# Mutating a minibinder against an HK97 gp10 family phage protein

The target was an HK97 gp10 family phage protein from Eubacteriales.

Target sequence: MSKVSIDGLADAVAKELANYNQDVADGVKKEVRQVAQEMVQELKQTSPKDSGQYAAGWREKTEFESAEDIRERVYNAKKPQLTHLLEHGHAKQNGGRVNGKPHIGPAEQEAEKKLTNGIKVVVRG

Starting binder: MKLISLKIPTDGGEPRWILALLAPDADGDVTIRAGVVPDSERDEAVAEARERVRERERERERARQ

Co-folded model of the target and the binder:
Amino acid sequence: MSKVSIDGLADAVAKELANYNQDVADGVKKEVRQVAQEMVQELKQTSPKDSGQYAAGWREKTEFESAEDIRERVYNAKKPQLTHLLEHGHAKQNGGRVNGKPHIGPAEQEAEKKLTNGIKVVVRG
Amino acid sequence: MKLISLKIPTDGGEPRWILALLAPDADGDVTIRAGVVPDSERDEAVAEARERVRERERERERARQ
């Protein structure tokens, strides 16, 4: 327990305000990381599972982080070239078509909901 | 695609905002970003984020065609 005088009280109050701002920034970054991790897990479950390599290939990576900013990237490490084709479909060599199986769009919508709700909680609780 | 903008309570000084965004990248990746900006930079940051969302929506429509 710190000892507080009049000058020390002003310093302690200023430090607690700085700690609150830091806690909000840390909470926002934690929420972004958690949403990215949950998006990866959803994509592993909902992706087309031909050989299983594509579905198992989803990853997340922190591309940038500072005291008050974070950027997470969700990507497929195993078969990145297949994301568009599997999401939207493609033409066959024999003239037919393979229909897409949407999995990225739905995961984005769910992650948007989680991000919105989580950020609100971080700010107010 | 959603841009989230929330004001951080302050006891003085310039108000600050959390801006959060989920957006696709050029290679089919998805970027989830959040940051804290001062009030003086909020409108420019929001406008930039909204332009990025519109650009992604155009790419999705082309991919459906």

All structures and binding effects here were computed rather than measured, so read them as predictions.

## Nonpolar side chains along the sheet

The first step was I32->K, in the binder's third strand. I32 nestled among target V32, V35, A36 and L115, with its backbone hydrogen-bonded to target E72. With this mutation, predicted binding got much worse. The model could not place the variant reliably, probably because a charged lysine is costly to bury in such a greasy pocket.

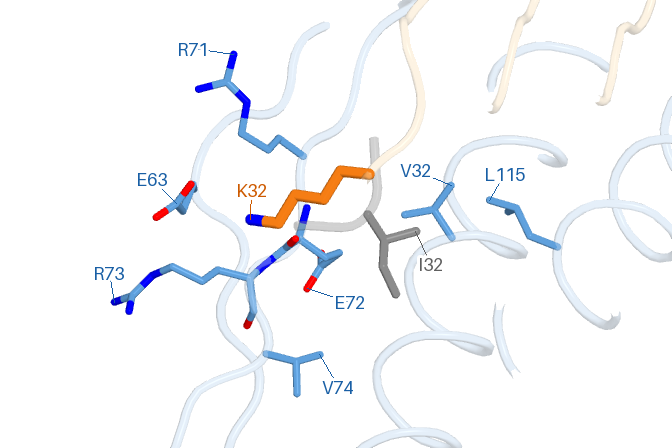
I32->K laid onto the earlier pose near target V32, E72 and L115, with the old side chain gray, the new one orange and target residues blue. Here and below, any dashes link polar atoms that lie close in one sampled model; the text counts only contacts that most of the models share.

V30->L lengthened a residue on the same strand that touched target M39 and E108 and paired with the backbone of target V74. It rendered the binder far less sticky in the prediction, and no trustworthy pose emerged. Leucine may have been too large here, and it favors strands less than the beta-branched valine does.

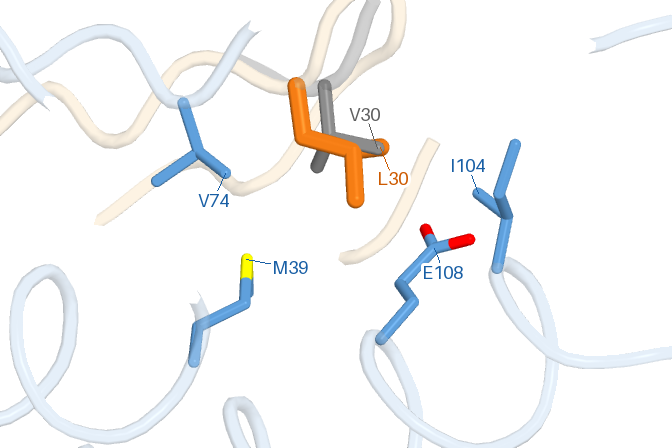
V30->L beside target M39, V74, I104 and E108.

I8->K changed a binder loop residue that rested against target V24. When it was introduced into the running best, modeled binding weakened sharply. The complex was too uncertain to interpret, though a charge plausibly suited this nonpolar contact poorly.

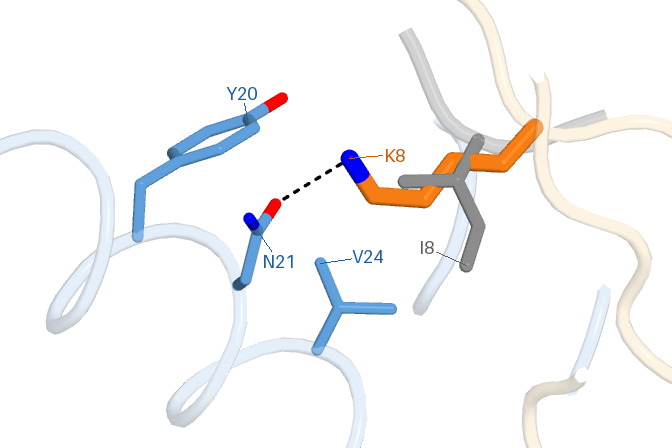
I8->K near target Y20, N21 and V24.

A20->E replaced a second-strand alanine that faced target L115. The prediction was strongly unfavorable, with no dependable binding geometry. Glutamate likely brought both bulk and charge into a tight, hydrophobic space.

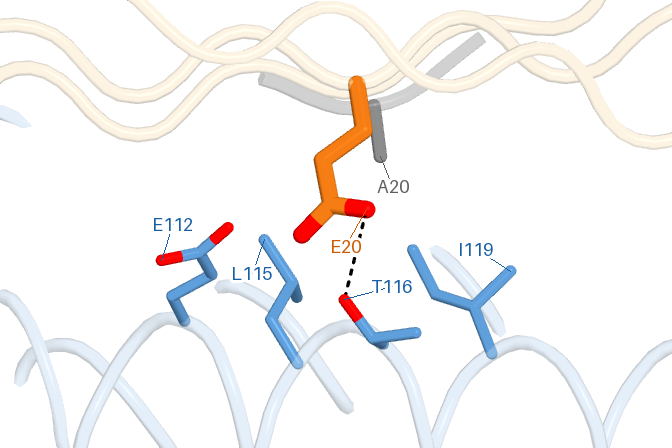
A20->E with target E112, L115, T116 and I119.

## The helix and the first two strands

R60->N altered a residue in the binder's helix that had no consistent target contact. For the binder carrying it, predicted association was on par with the running best, so it was not kept. Asparagine found no steady partner either, suggesting that the position mattered little, although binder I8 lost contact with target V24.

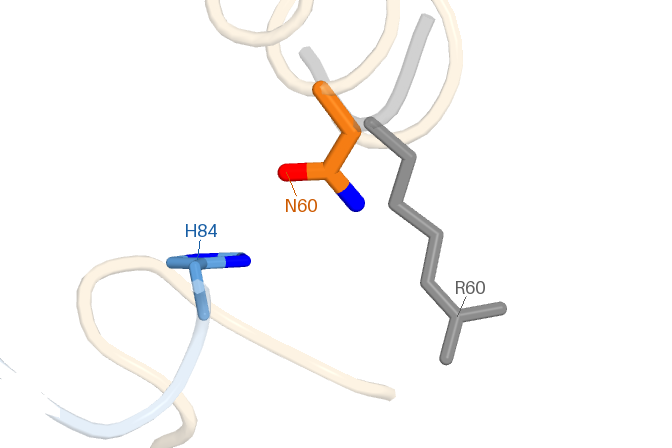
R60->N near target H84, with the old binder laid onto the new pose.

L22->S shortened a second-strand leucine that lay across target E108, A111 and E112. Given this mutation, the model expected diminished binding. Serine only grazed the two glutamates and no longer reached the alanine, so it probably left helix surface uncovered.

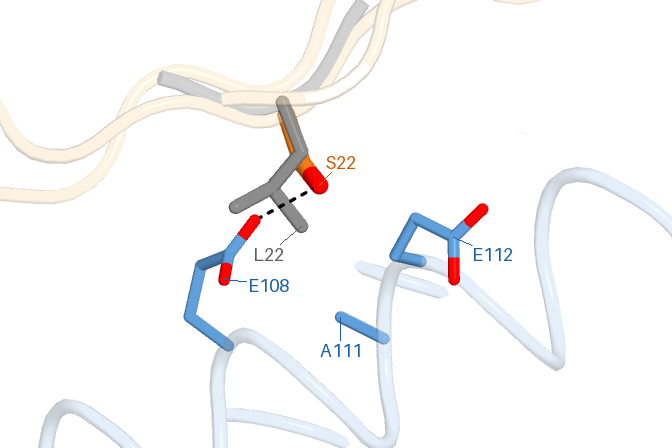
L22->S opposite target E108, A111 and E112.

R60->K returned to the helix arginine that lacked a steady partner, this time preserving its charge. Predicted binding stayed about where it was, and arginine remained. The lysine sat near target R73, and binder R52 near target R71, both like-charge pairings. Meanwhile, binder P24 met target E108 and binder R33 formed a salt bridge with target D69, so small gains and costs may have canceled.

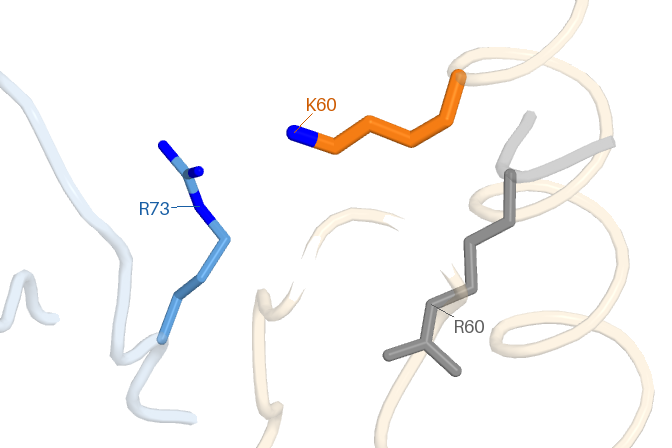
R60->K near target R73, with the old binder laid onto the new pose.

R16->F swapped out a second-strand arginine that formed a salt bridge with target E68. In the model, it made the binder less sticky. Phenylalanine reached target Y20, N21 and V24, while binder I8 gained target V123 and binder L6 lost target I119. The new nonpolar contacts apparently did not repay the losses, including the salt bridge.

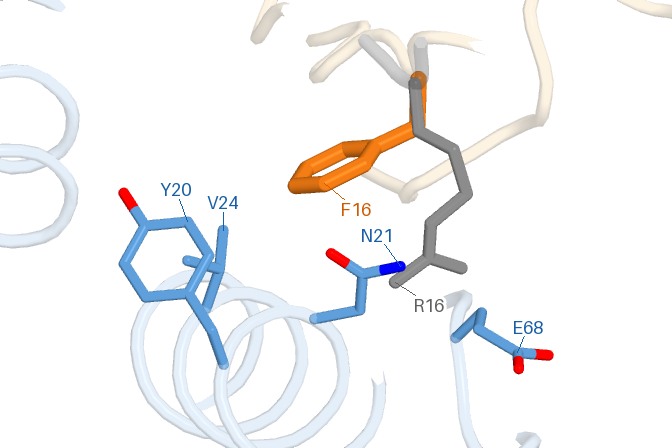
R16->F among target Y20, N21, V24 and E68.

K7->T changed a first-strand lysine that only brushed target V123. With it in the running best, computed binding was greatly weakened, and the binder's placement became unreliable. So slight a contact does not explain the drop.

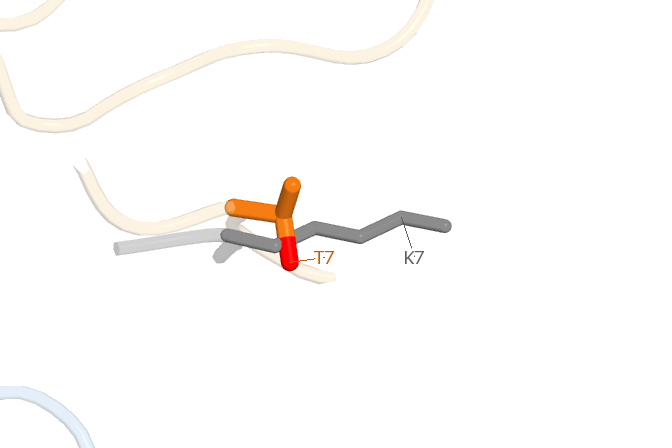
K7->T, with no target residue close enough to draw.

L21->F enlarged a second-strand residue with no lasting target contact. It had essentially no predicted effect and was not retained. Phenylalanine skimmed target L115, and binder M1 picked up target E108, presumably too little to matter.

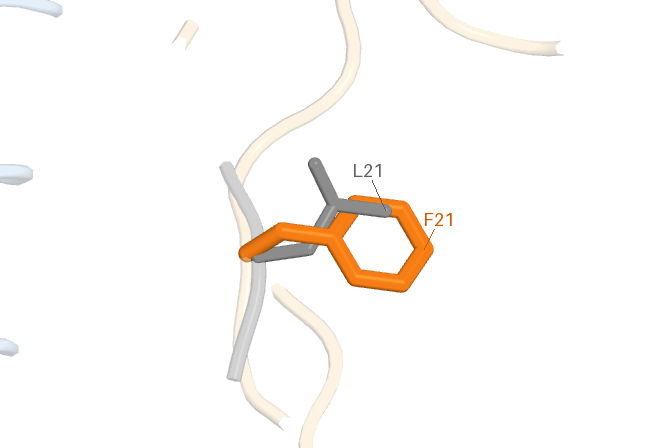
L21->F, with no target residue within drawing range.

I18->E put an acid on the second strand, where isoleucine touched target V24, V28 and I119. For this variant, modeled association was heavily disfavored relative to the running best, which was still the starting design. No credible pose was found, probably because that hydrophobic cluster could not compensate for a buried charge.

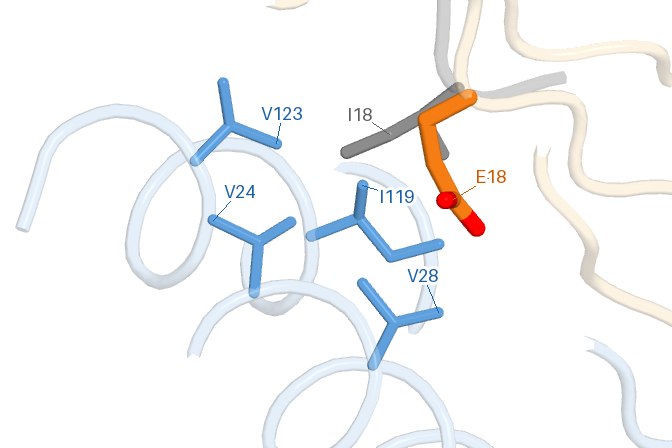
I18->E amid target V24, V28, I119 and V123.

P24->V replaced a second-strand proline that barely reached target E108. Given this mutation, the model expected improved binding, and the variant became the running best. The new valine lay against target I104 and E108, likely adding buried surface while suiting a strand better than proline. Binder R33 gained a salt bridge to target D69, and binder R52 approached target R71. Binder D29 and V30 lost their packing against target R73 and E108, respectively.

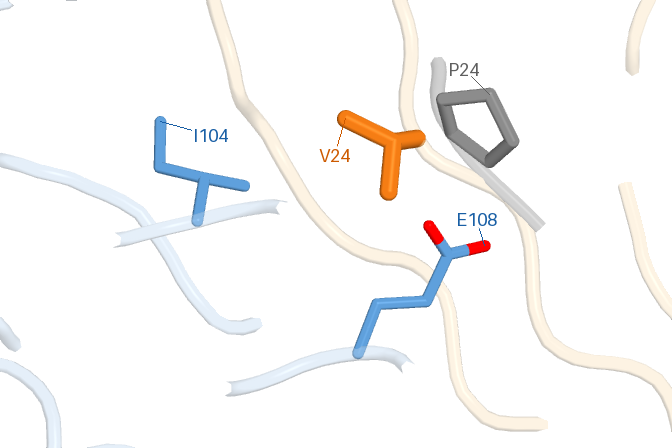
P24->V next to target I104 and E108.

On that new background, I18->M put a flexible, nonpolar side chain at the site facing target V24, V28 and I119. Predicted binding got much worse. Methionine retained target V28 and I119 but lost target V24, and other contacts shuffled, with binder I8 also leaving target V24 and binder P9 moving from target V123 to Y20. Taken with the glutamate result, this suggests that the site needed isoleucine's shape as well as its greasiness.

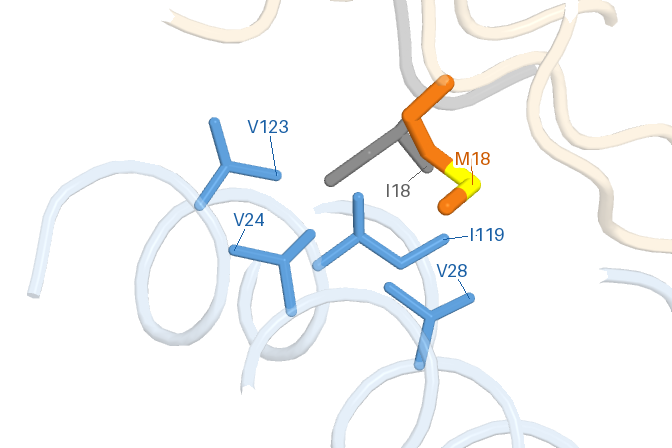
I18->M amid target V24, V28, I119 and V123.

## Where binder and target strands meet

R33->E reversed a charge on the third strand. The arginine had formed a salt bridge with target D69 while lying against the similarly charged target R71. The swap made the binder stickier in the prediction and was carried forward. Glutamate now formed a salt bridge with target R71, likely turning repulsion into attraction. Elsewhere, binder I32 gained target M39 and binder L22 lost target E108.

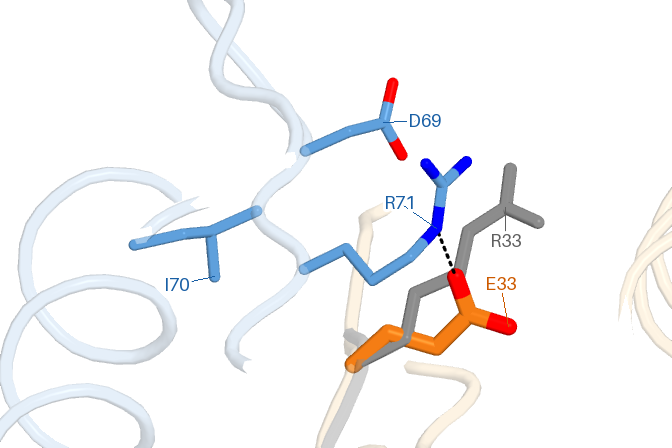
R33->E across from target D69, I70 and R71.

A34->I added bulk next door, where the binder's alanine shared a backbone hydrogen bond with target I70. When it entered the running best, modeled binding weakened. Isoleucine kept that bond and reached target V28 and V32, but binder I32 traded target V35 and M39 for L115, which binder A20 lost. The larger side chain may have nudged its neighbors out of place.

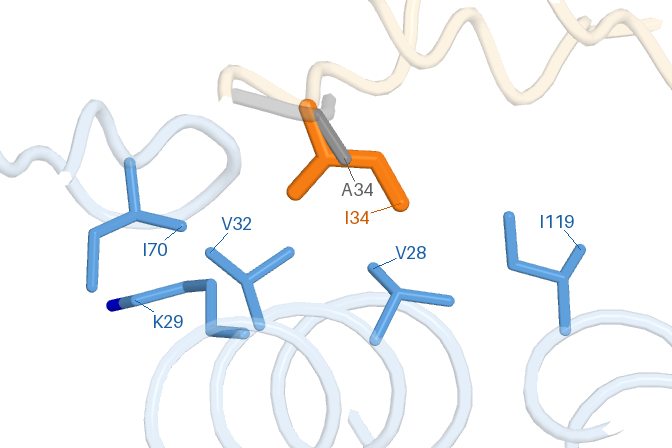
A34->I near target V28, V32 and I70.

E33->Y replaced the binder's new glutamate, the salt-bridge partner of target R71. The predicted effect was unfavorable, so glutamate stayed. Tyrosine leaned on target D69 and R71 and hydrogen-bonded to the aspartate, but the salt bridge vanished, along with some packing elsewhere. Of the three residues tried here, glutamate probably did best because it alone complemented the target arginine's charge.

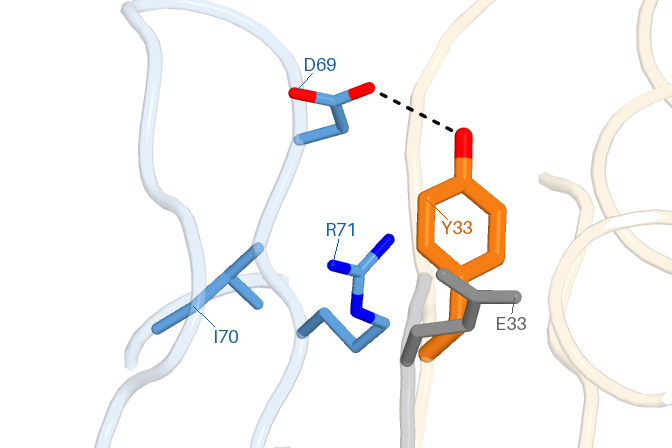
E33->Y across from target D69, I70 and R71.

## The binder's N-terminus

K2->M changed a first-strand lysine that touched target E108 and E112 and formed a salt bridge with the latter. For the binder carrying it, predicted association was favored over the running best, and the mutation was kept. Methionine settled against target E112 and L115, while the backbone of binder M1 hydrogen-bonded to target E108 and E112. Target L115 also exchanged binder I4 and A20 for binder I32, which lost target M39. The methionine's nonpolar contact and the new hydrogen bonds plausibly outweighed the lost salt bridge.

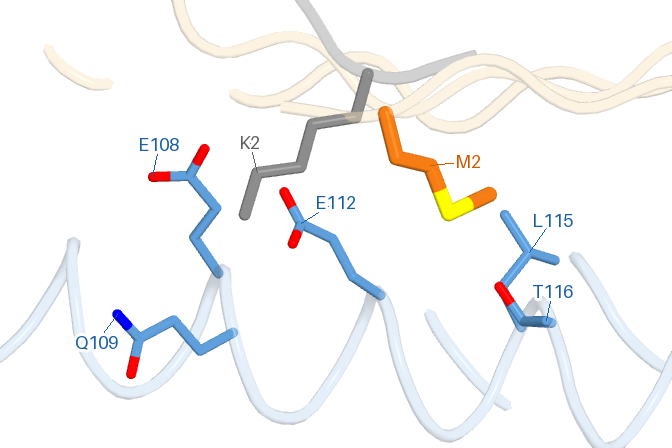
K2->M beside target E108, E112 and L115.

## The whole interface

The best design combined P24->V, R33->E and K2->M. Its predicted binding was far better than the starting design's, and its interface was modeled with confidence.

Final binder: MMLISLKIPTDGGEPRWILALLAVDADGDVTIEAGVVPDSERDEAVAEARERVRERERERERARQ

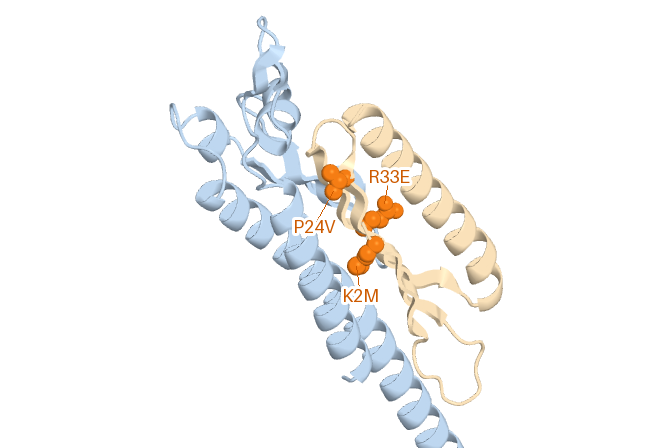
The final complex, with the target pale blue, the binder pale orange and side chains that differ from the start shown as orange spheres.

The predictions favored a binder that extended the target's sheet, pairing the backbones of binder V30, I32, A34 and V36 with target V74, E72, I70 and E68. Beside that seam, they favored closely fitted nonpolar side chains against the target's helices: isoleucine at binder positions 8, 18 and 32, valine at 24 and 30, leucine at 22 and methionine at 2, with small alanines at 20 and 34. Among the charged contacts, they preferred binder R16 opposite target E68 and binder E33 opposite target R71.

They argued against charges at binder positions 8, 18, 20 and 32, against a small polar residue at 22 and, for unclear reasons, against threonine at 7. The mutations tried at 21 and 60 made little difference. Even nonpolar swaps at 18, 30 and 34 lowered predicted binding, so the modeled target favored side chains of a particular size and shape over hydrophobicity alone.